# Exploring a minibinder against rice thioredoxin Y

The target is chloroplastic thioredoxin Y from Oryza sativa subsp. japonica.

Target sequence: VQAKKQTFSSFDELLEKSEKPVLVDFYATWCGPCQYMVPILQEVSEKLGDKIQVVKIDTEKYTSIANRYQIEALPTFIIFKNGKPCHRFEGALPANQLIQQIESALEVAK

Starting binder sequence: GRSVRRFFRDFMATFERFVEAGEGDEFLRFMKERAEERFSPEEQREFDRMFREVEREYRRRKRRQQ

Every structure and binding outcome here comes from computation, and none from measurement.

## Mutant 1

Is complex formation predicted to be favoured or disfavoured by F to H at position 30 of the binder? Neither; it is about the same, so the starting design stays.

In the binder's second helix, F30 rests against the target's Q35 and Y36. Histidine keeps those contacts and adds a hydrogen bond to the backbone of target G32. The cost of taking a polar ring out of water may offset the new bond.

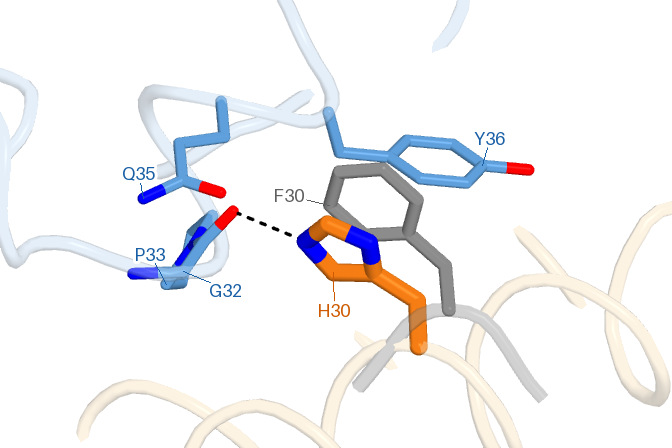
F to H at position 30, with the old side chain gray, the new one orange, and target G32, P33, Q35 and Y36 blue. Throughout, dashed lines are the polar contacts of just the one model drawn; only those that persist from model to model count as bonds in the text.

## Mutant 2

With M to N at position 31, is the binder predicted to hold the target more tightly than the starting design does? Yes, far more tightly, and this becomes the best design so far.

Both side chains reach from the second helix to target G32 and P33. The gains appear in the first helix: binder F7 meets target C31, while binder R9 and D10 hydrogen-bond to the backbones of target E72 and L74, respectively. Binder F18 loses touch with target I40. The shorter asparagine may let the first helix settle more closely against the target.

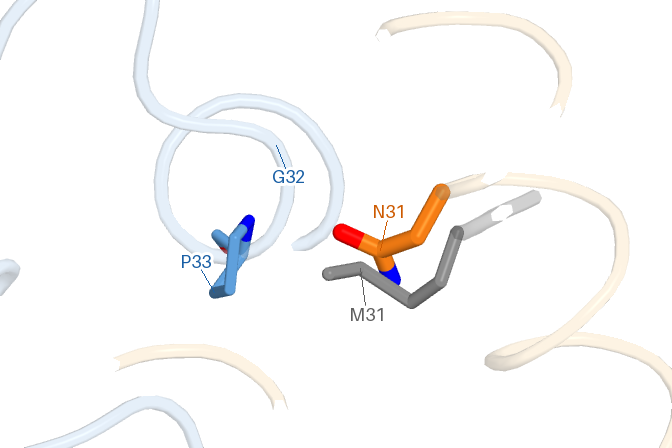
M to N at position 31, beside target G32 and P33.

## Mutant 3

Does the binder lose or gain predicted affinity with F to Y at position 30 and R to Y at position 38? It loses affinity against the best design so far, and neither substitution is kept.

Binder Y30 still touches target Q35 and Y36, adding a hydrogen bond to the Q35 backbone. Further along the second helix, Y38 meets target W30 as the arginine did. Binder T14 trades contact with target G91 for contact with P33 and a backbone hydrogen bond to A92. These contacts do not explain the loss.

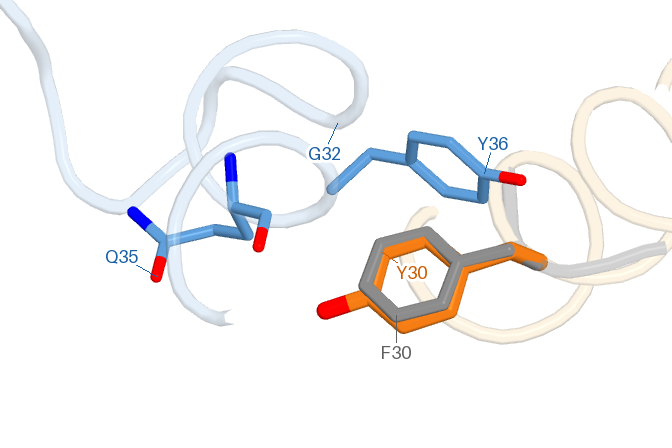
F to Y at position 30, beside target G32, Q35 and Y36.

## Mutant 4

Do R to N at position 2 and F to I at position 30 weaken or strengthen the binder's modelled grip? They weaken it greatly and are dropped.

Binder R2 has no lasting target contact, whereas F30 lies against target Q35 and Y36. The mutant cannot be placed reliably on the target. Branched isoleucine may be a poor substitute for a flat ring, though the change at position 2 could also contribute.

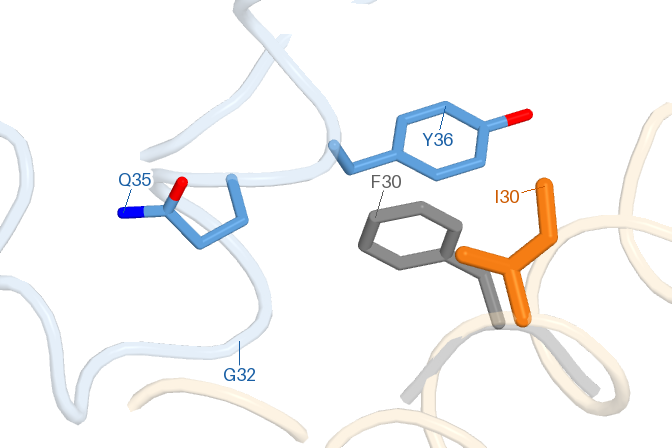
F to I at position 30, overlaid on the earlier design's pose with target G32, Q35 and Y36.

## Mutant 5

Is it true that T to S at position 14 gives poorer predicted binding than the best design so far? No, it is comparable, and threonine stays.

In the first helix, T14 touches target G91 and A92. Serine gives up G91 but keeps A92 and hydrogen-bonds to its backbone. Meanwhile, binder F18 regains target I40 and binder F7 leaves target C31. Threonine's extra methyl group seems dispensable here.

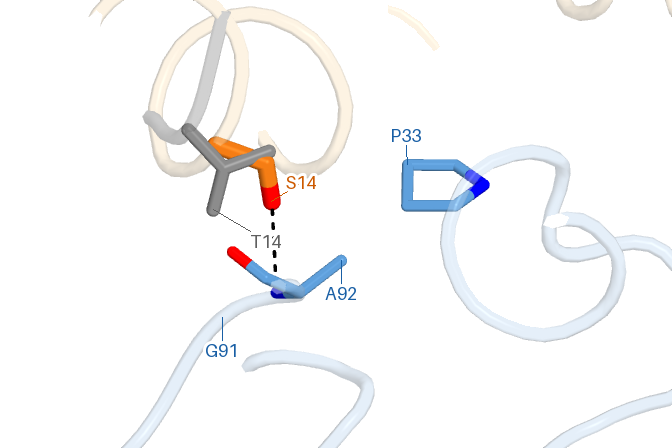
T to S at position 14, near target P33, G91 and A92.

## Mutant 6

Up, down or flat: where does predicted binding go with F to R at position 11 and R to E at position 17? Sharply down, so both are discarded.

In the first helix, F11 only grazes target P33, but R17 hydrogen-bonds to the backbone of target E90, G91 and A92 and leans on L93. The mutant has no dependable bound arrangement. Glutamate cannot donate hydrogen bonds as arginine does and may be repelled by target E90, while a charge at position 11 could disturb the binder's own packing.

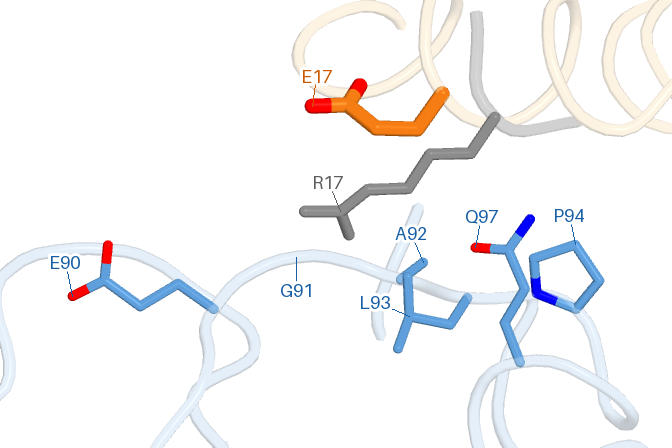
R to E at position 17, with target E90 through P94 and Q97.

## Mutant 7

Do G to M at position 1 and E to W at position 23 favour or disfavour the complex in the prediction? They strongly disfavour it, and neither is carried forward.

Binder G1 makes no persistent contact, while E23, in the second helix, hydrogen-bonds to target Y36. How the mutant would sit is uncertain. A carboxylate can accept a bond from a tyrosine hydroxyl in a way bulky tryptophan cannot, which is a plausible cause, although this pair does not isolate it.

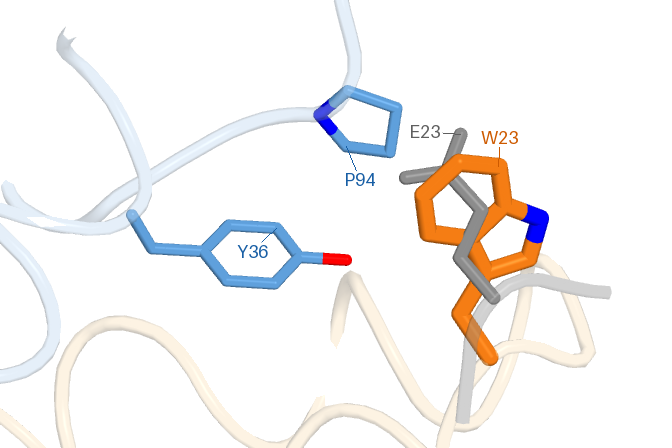
E to W at position 23, near target Y36 and P94.

## Mutant 8

Is the mutant with R to E at position 2 and F to H at position 18 expected to bind more tightly than the best design so far? No, far less tightly, and it is set aside.

Binder R2 has no regular partner on the target, but F18, in the first helix, nestles among target Y36, A92, L93 and P94. No convincing complex emerges for the mutant. That largely nonpolar patch probably suits phenylalanine better than polar histidine, though the charge reversal at position 2 may matter too.

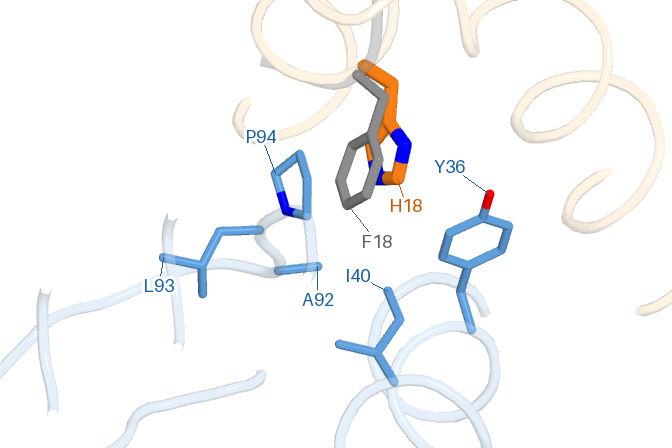
F to H at position 18, overlaid on the earlier design's pose with target Y36, I40, A92, L93 and P94.

## Mutant 9

With S to L at position 3 and R to F at position 34, is predicted affinity lost or gained? It is gained, and this mutant becomes the best design so far.

Where S3 had no stable contact, L3 reaches from the first helix to target W30. In the second helix, R34 touched target G32 and Q35, and F34 extends that coverage to W30 and C31. Binder F7 shifts from target C31 to P33. Nonpolar packing around the target's tryptophan is a likely reason, but neither substitution can take the credit alone.

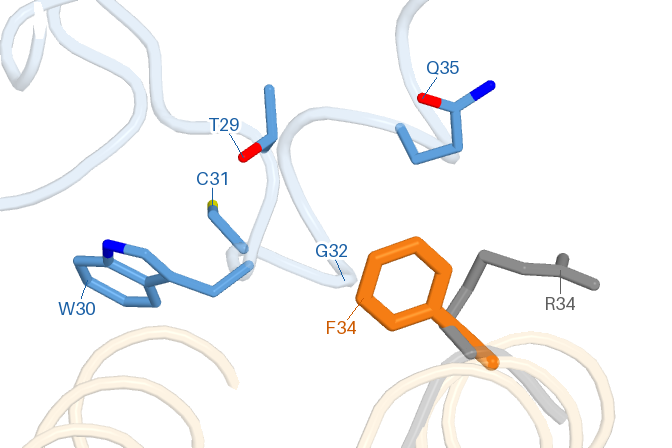
R to F at position 34, with target T29, W30, C31, G32 and Q35.

## Mutant 10

Does R to S at position 17 weaken or strengthen the computed grip? It weakens it, so arginine remains.

Serine lacks the reach for arginine's hydrogen bonds to the backbone of target E90, G91 and A92, and it merely brushes target L93, P94 and Q97. Binder F18 picks up target I40, evidently without compensating. As a lone substitution, this points to the value of a long hydrogen-bond donor here.

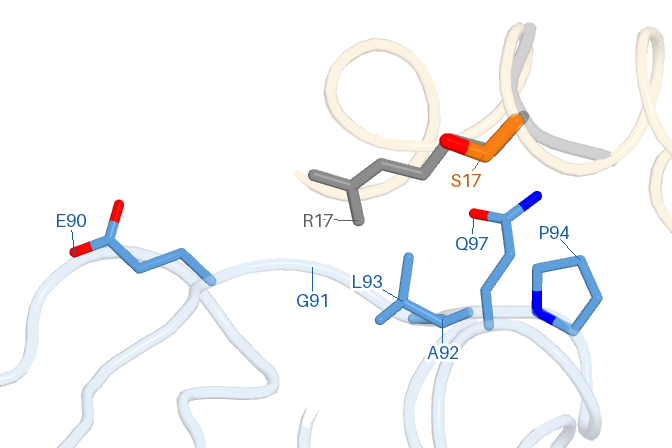
R to S at position 17, with target E90 through P94 and Q97.

## Mutant 11

Is it true that D to A at position 10 makes the binder a poorer partner in the prediction? No, it performs comparably, and the best design so far keeps its aspartate.

In the first helix, D10 touches target L74 and hydrogen-bonds to its backbone. Alanine instead meets target P33, as binder N31 now does, while binder R6 and R9 lose their bonds to the backbone of target E72. New packing against the proline may balance the lost polar contacts.

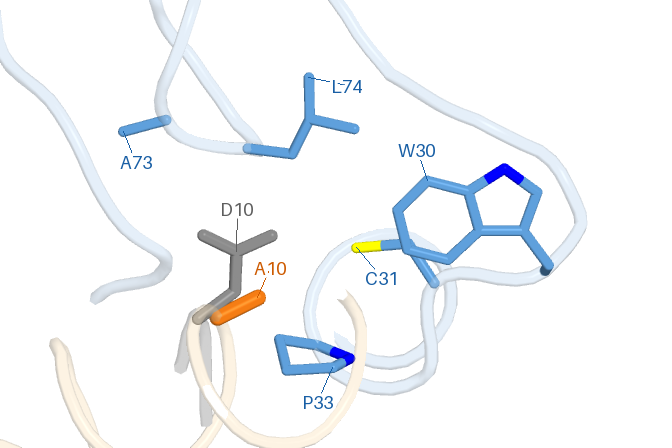
D to A at position 10, with target W30, C31, P33, A73 and L74.

## Mutant 12

Is predicted binding up, down or flat after F to Y at position 7 and F to M at position 8? Flat, and neither is adopted.

Binder F7 lies on target G32 and P33, and tyrosine additionally reaches W30 and C31, while binder N31 loses target G32. Position 8, its neighbour in the first helix, makes no consistent contact with either side chain. Broader contact does not necessarily make a better design.

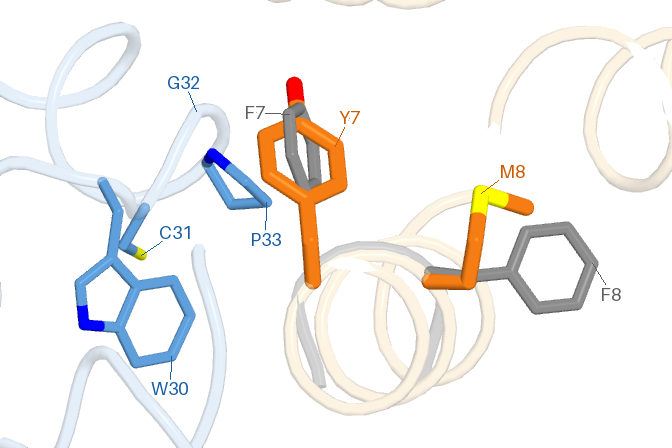
F to Y at position 7 and F to M at position 8, with target W30 through P33.

## Mutant 13

Is modelled complex formation favoured or disfavoured by F to M at position 7 and N to D at position 31? Heavily disfavoured, so both are rejected.

Beforehand, binder F7 covers target G32 and P33, and binder N31 touches G32. Afterwards, the binder's placement is too uncertain to read contacts from. Aspartate is about the size of asparagine but may bury a charge, and flexible methionine lacks the flat face of a ring. Either could be responsible.

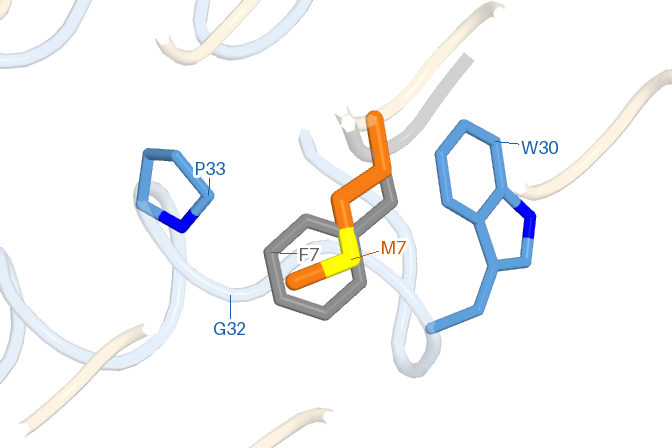
F to M at position 7, near target W30, G32 and P33.

## Mutant 14

Do N to Q at position 31 and F to I at position 39 give tighter predicted binding than the best design so far? No, much looser, and the pair is dropped.

Glutamine keeps asparagine's contact with target G32 and adds P33. In a binder loop, F39 skims target W30, whereas isoleucine has no sustained contact. Binder F18 gains target I40, but binder R6, F7 and R9 lose their contacts with target W30, G32 and E72, respectively. Glutamine may be too long, as methionine seemed to be, or the loop substitution may unsettle the first helix.

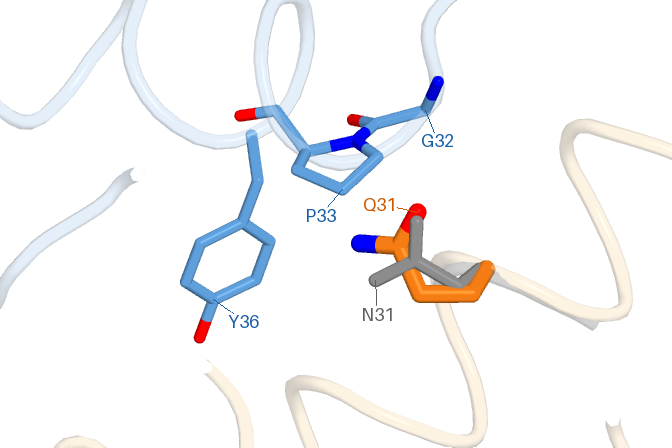
N to Q at position 31, beside target G32, P33 and Y36.

## Mutant 15

Does F to W at position 11 bring a loss or a gain in computed affinity? A large loss, so phenylalanine stays.

Tryptophan turns a glancing contact with target P33 into a fuller one, and binder E26 settles against target Y36. The contacts do not account for the result. The larger ring might crowd the binder's own helices.

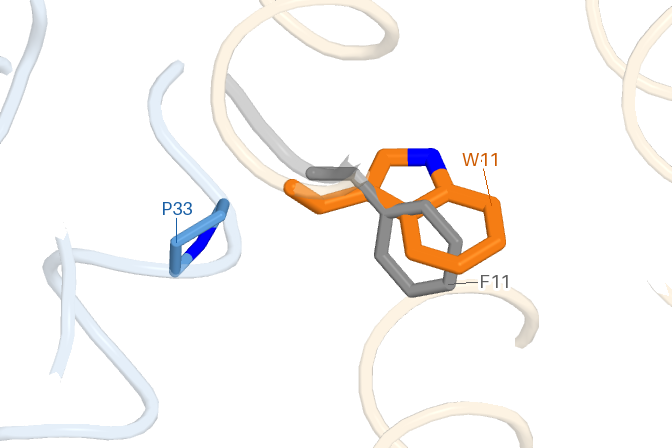
F to W at position 11, next to target P33.

## Mutant 16

Is the predicted grip weakened or strengthened by F to A at position 7 and F to Q at position 34? Weakened, and both phenylalanines are retained.

Alanine touches target W30 but gives up G32 and P33. Glutamine keeps target G32 and Q35 while losing W30 and C31, leaving the footprint arginine had earlier. Less nonpolar cover over this region probably explains the decline, though each substitution's share is unknown.

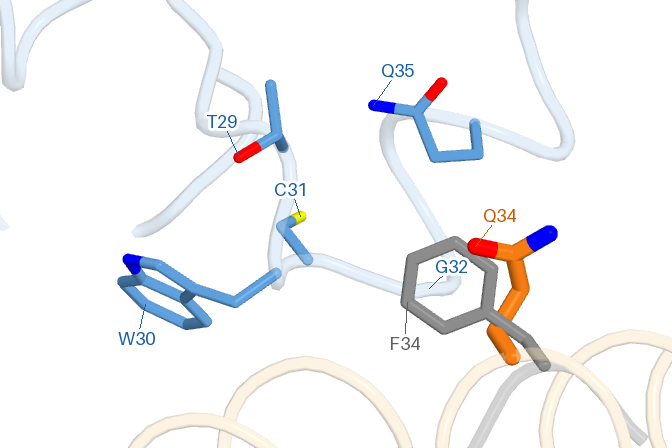
F to Q at position 34, with target T29, W30, C31, G32 and Q35.

## Mutant 17

Is it true that E to D at position 26 and F to D at position 39 lead to poorer predicted binding? Yes, far poorer, and neither is kept.

Either acidic side chain at position 26, in the second helix, only brushes target Y36. Aspartate at position 39 loses the light contact with target W30. Binder F18 gains target I40, while binder R6, F7 and R9 lose the same contacts as in mutant 14. Both mutants replace F39, which suggests, without proving, that its ring helps position the first helix.

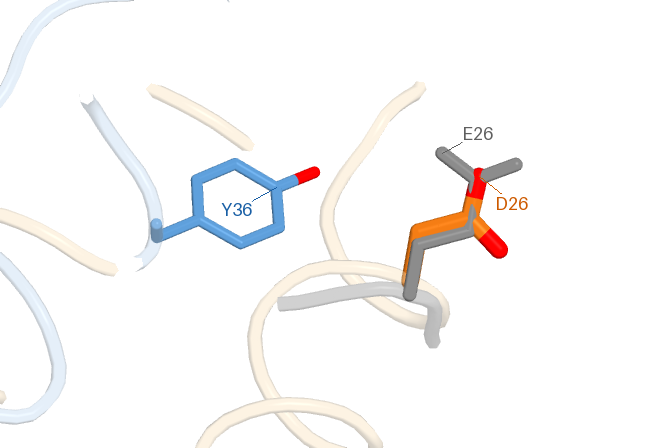
E to D at position 26, next to target Y36.

## What this target wants from a binder

The best design overall carries M to N at position 31, S to L at position 3 and R to F at position 34. It has a confidently modelled interface and is predicted to bind far better than the starting design.

Final binder sequence: GRLVRRFFRDFMATFERFVEAGEGDEFLRFNKEFAEERFSPEEQREFDRMFREVEREYRRRKRRQQ

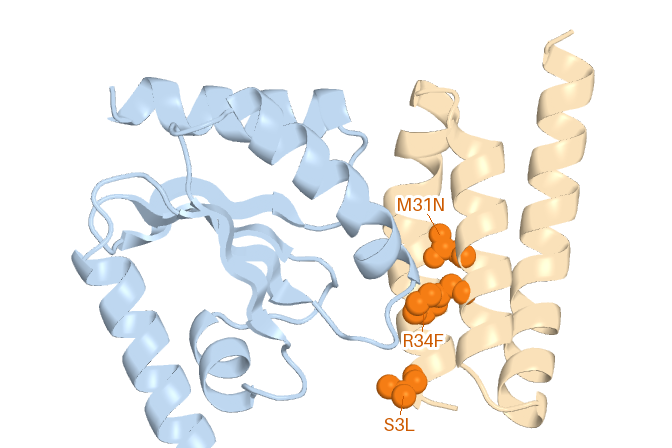
The final complex, with the target pale blue, the binder pale orange, and the side chains that differ from the start as orange spheres.

Around target W30 to P33, the predictions favour nonpolar cover from binder L3, F7 and F34, with tyrosine tolerated at position 7. They also favour a short, neutral side chain at binder position 31, where asparagine gives the clearest gain from a single substitution.

Along target E90 to P94, they favour arginine at binder position 17 for hydrogen bonds to the backbone. Around target Y36, they appear to favour a nonpolar ring at binder position 18, a hydrogen-bond acceptor at 23, and phenylalanine or histidine at 30, although most of that evidence comes from paired substitutions. Binder positions 10 and 14 tolerate alanine and serine, respectively.

The predictions argue against enlarging binder F11 or cutting R17 back to serine and, less certainly, against putting a charge at position 31 or removing the ring at 39. Residues that hardly meet the target can still matter, and an added contact or hydrogen bond does not by itself improve predicted binding.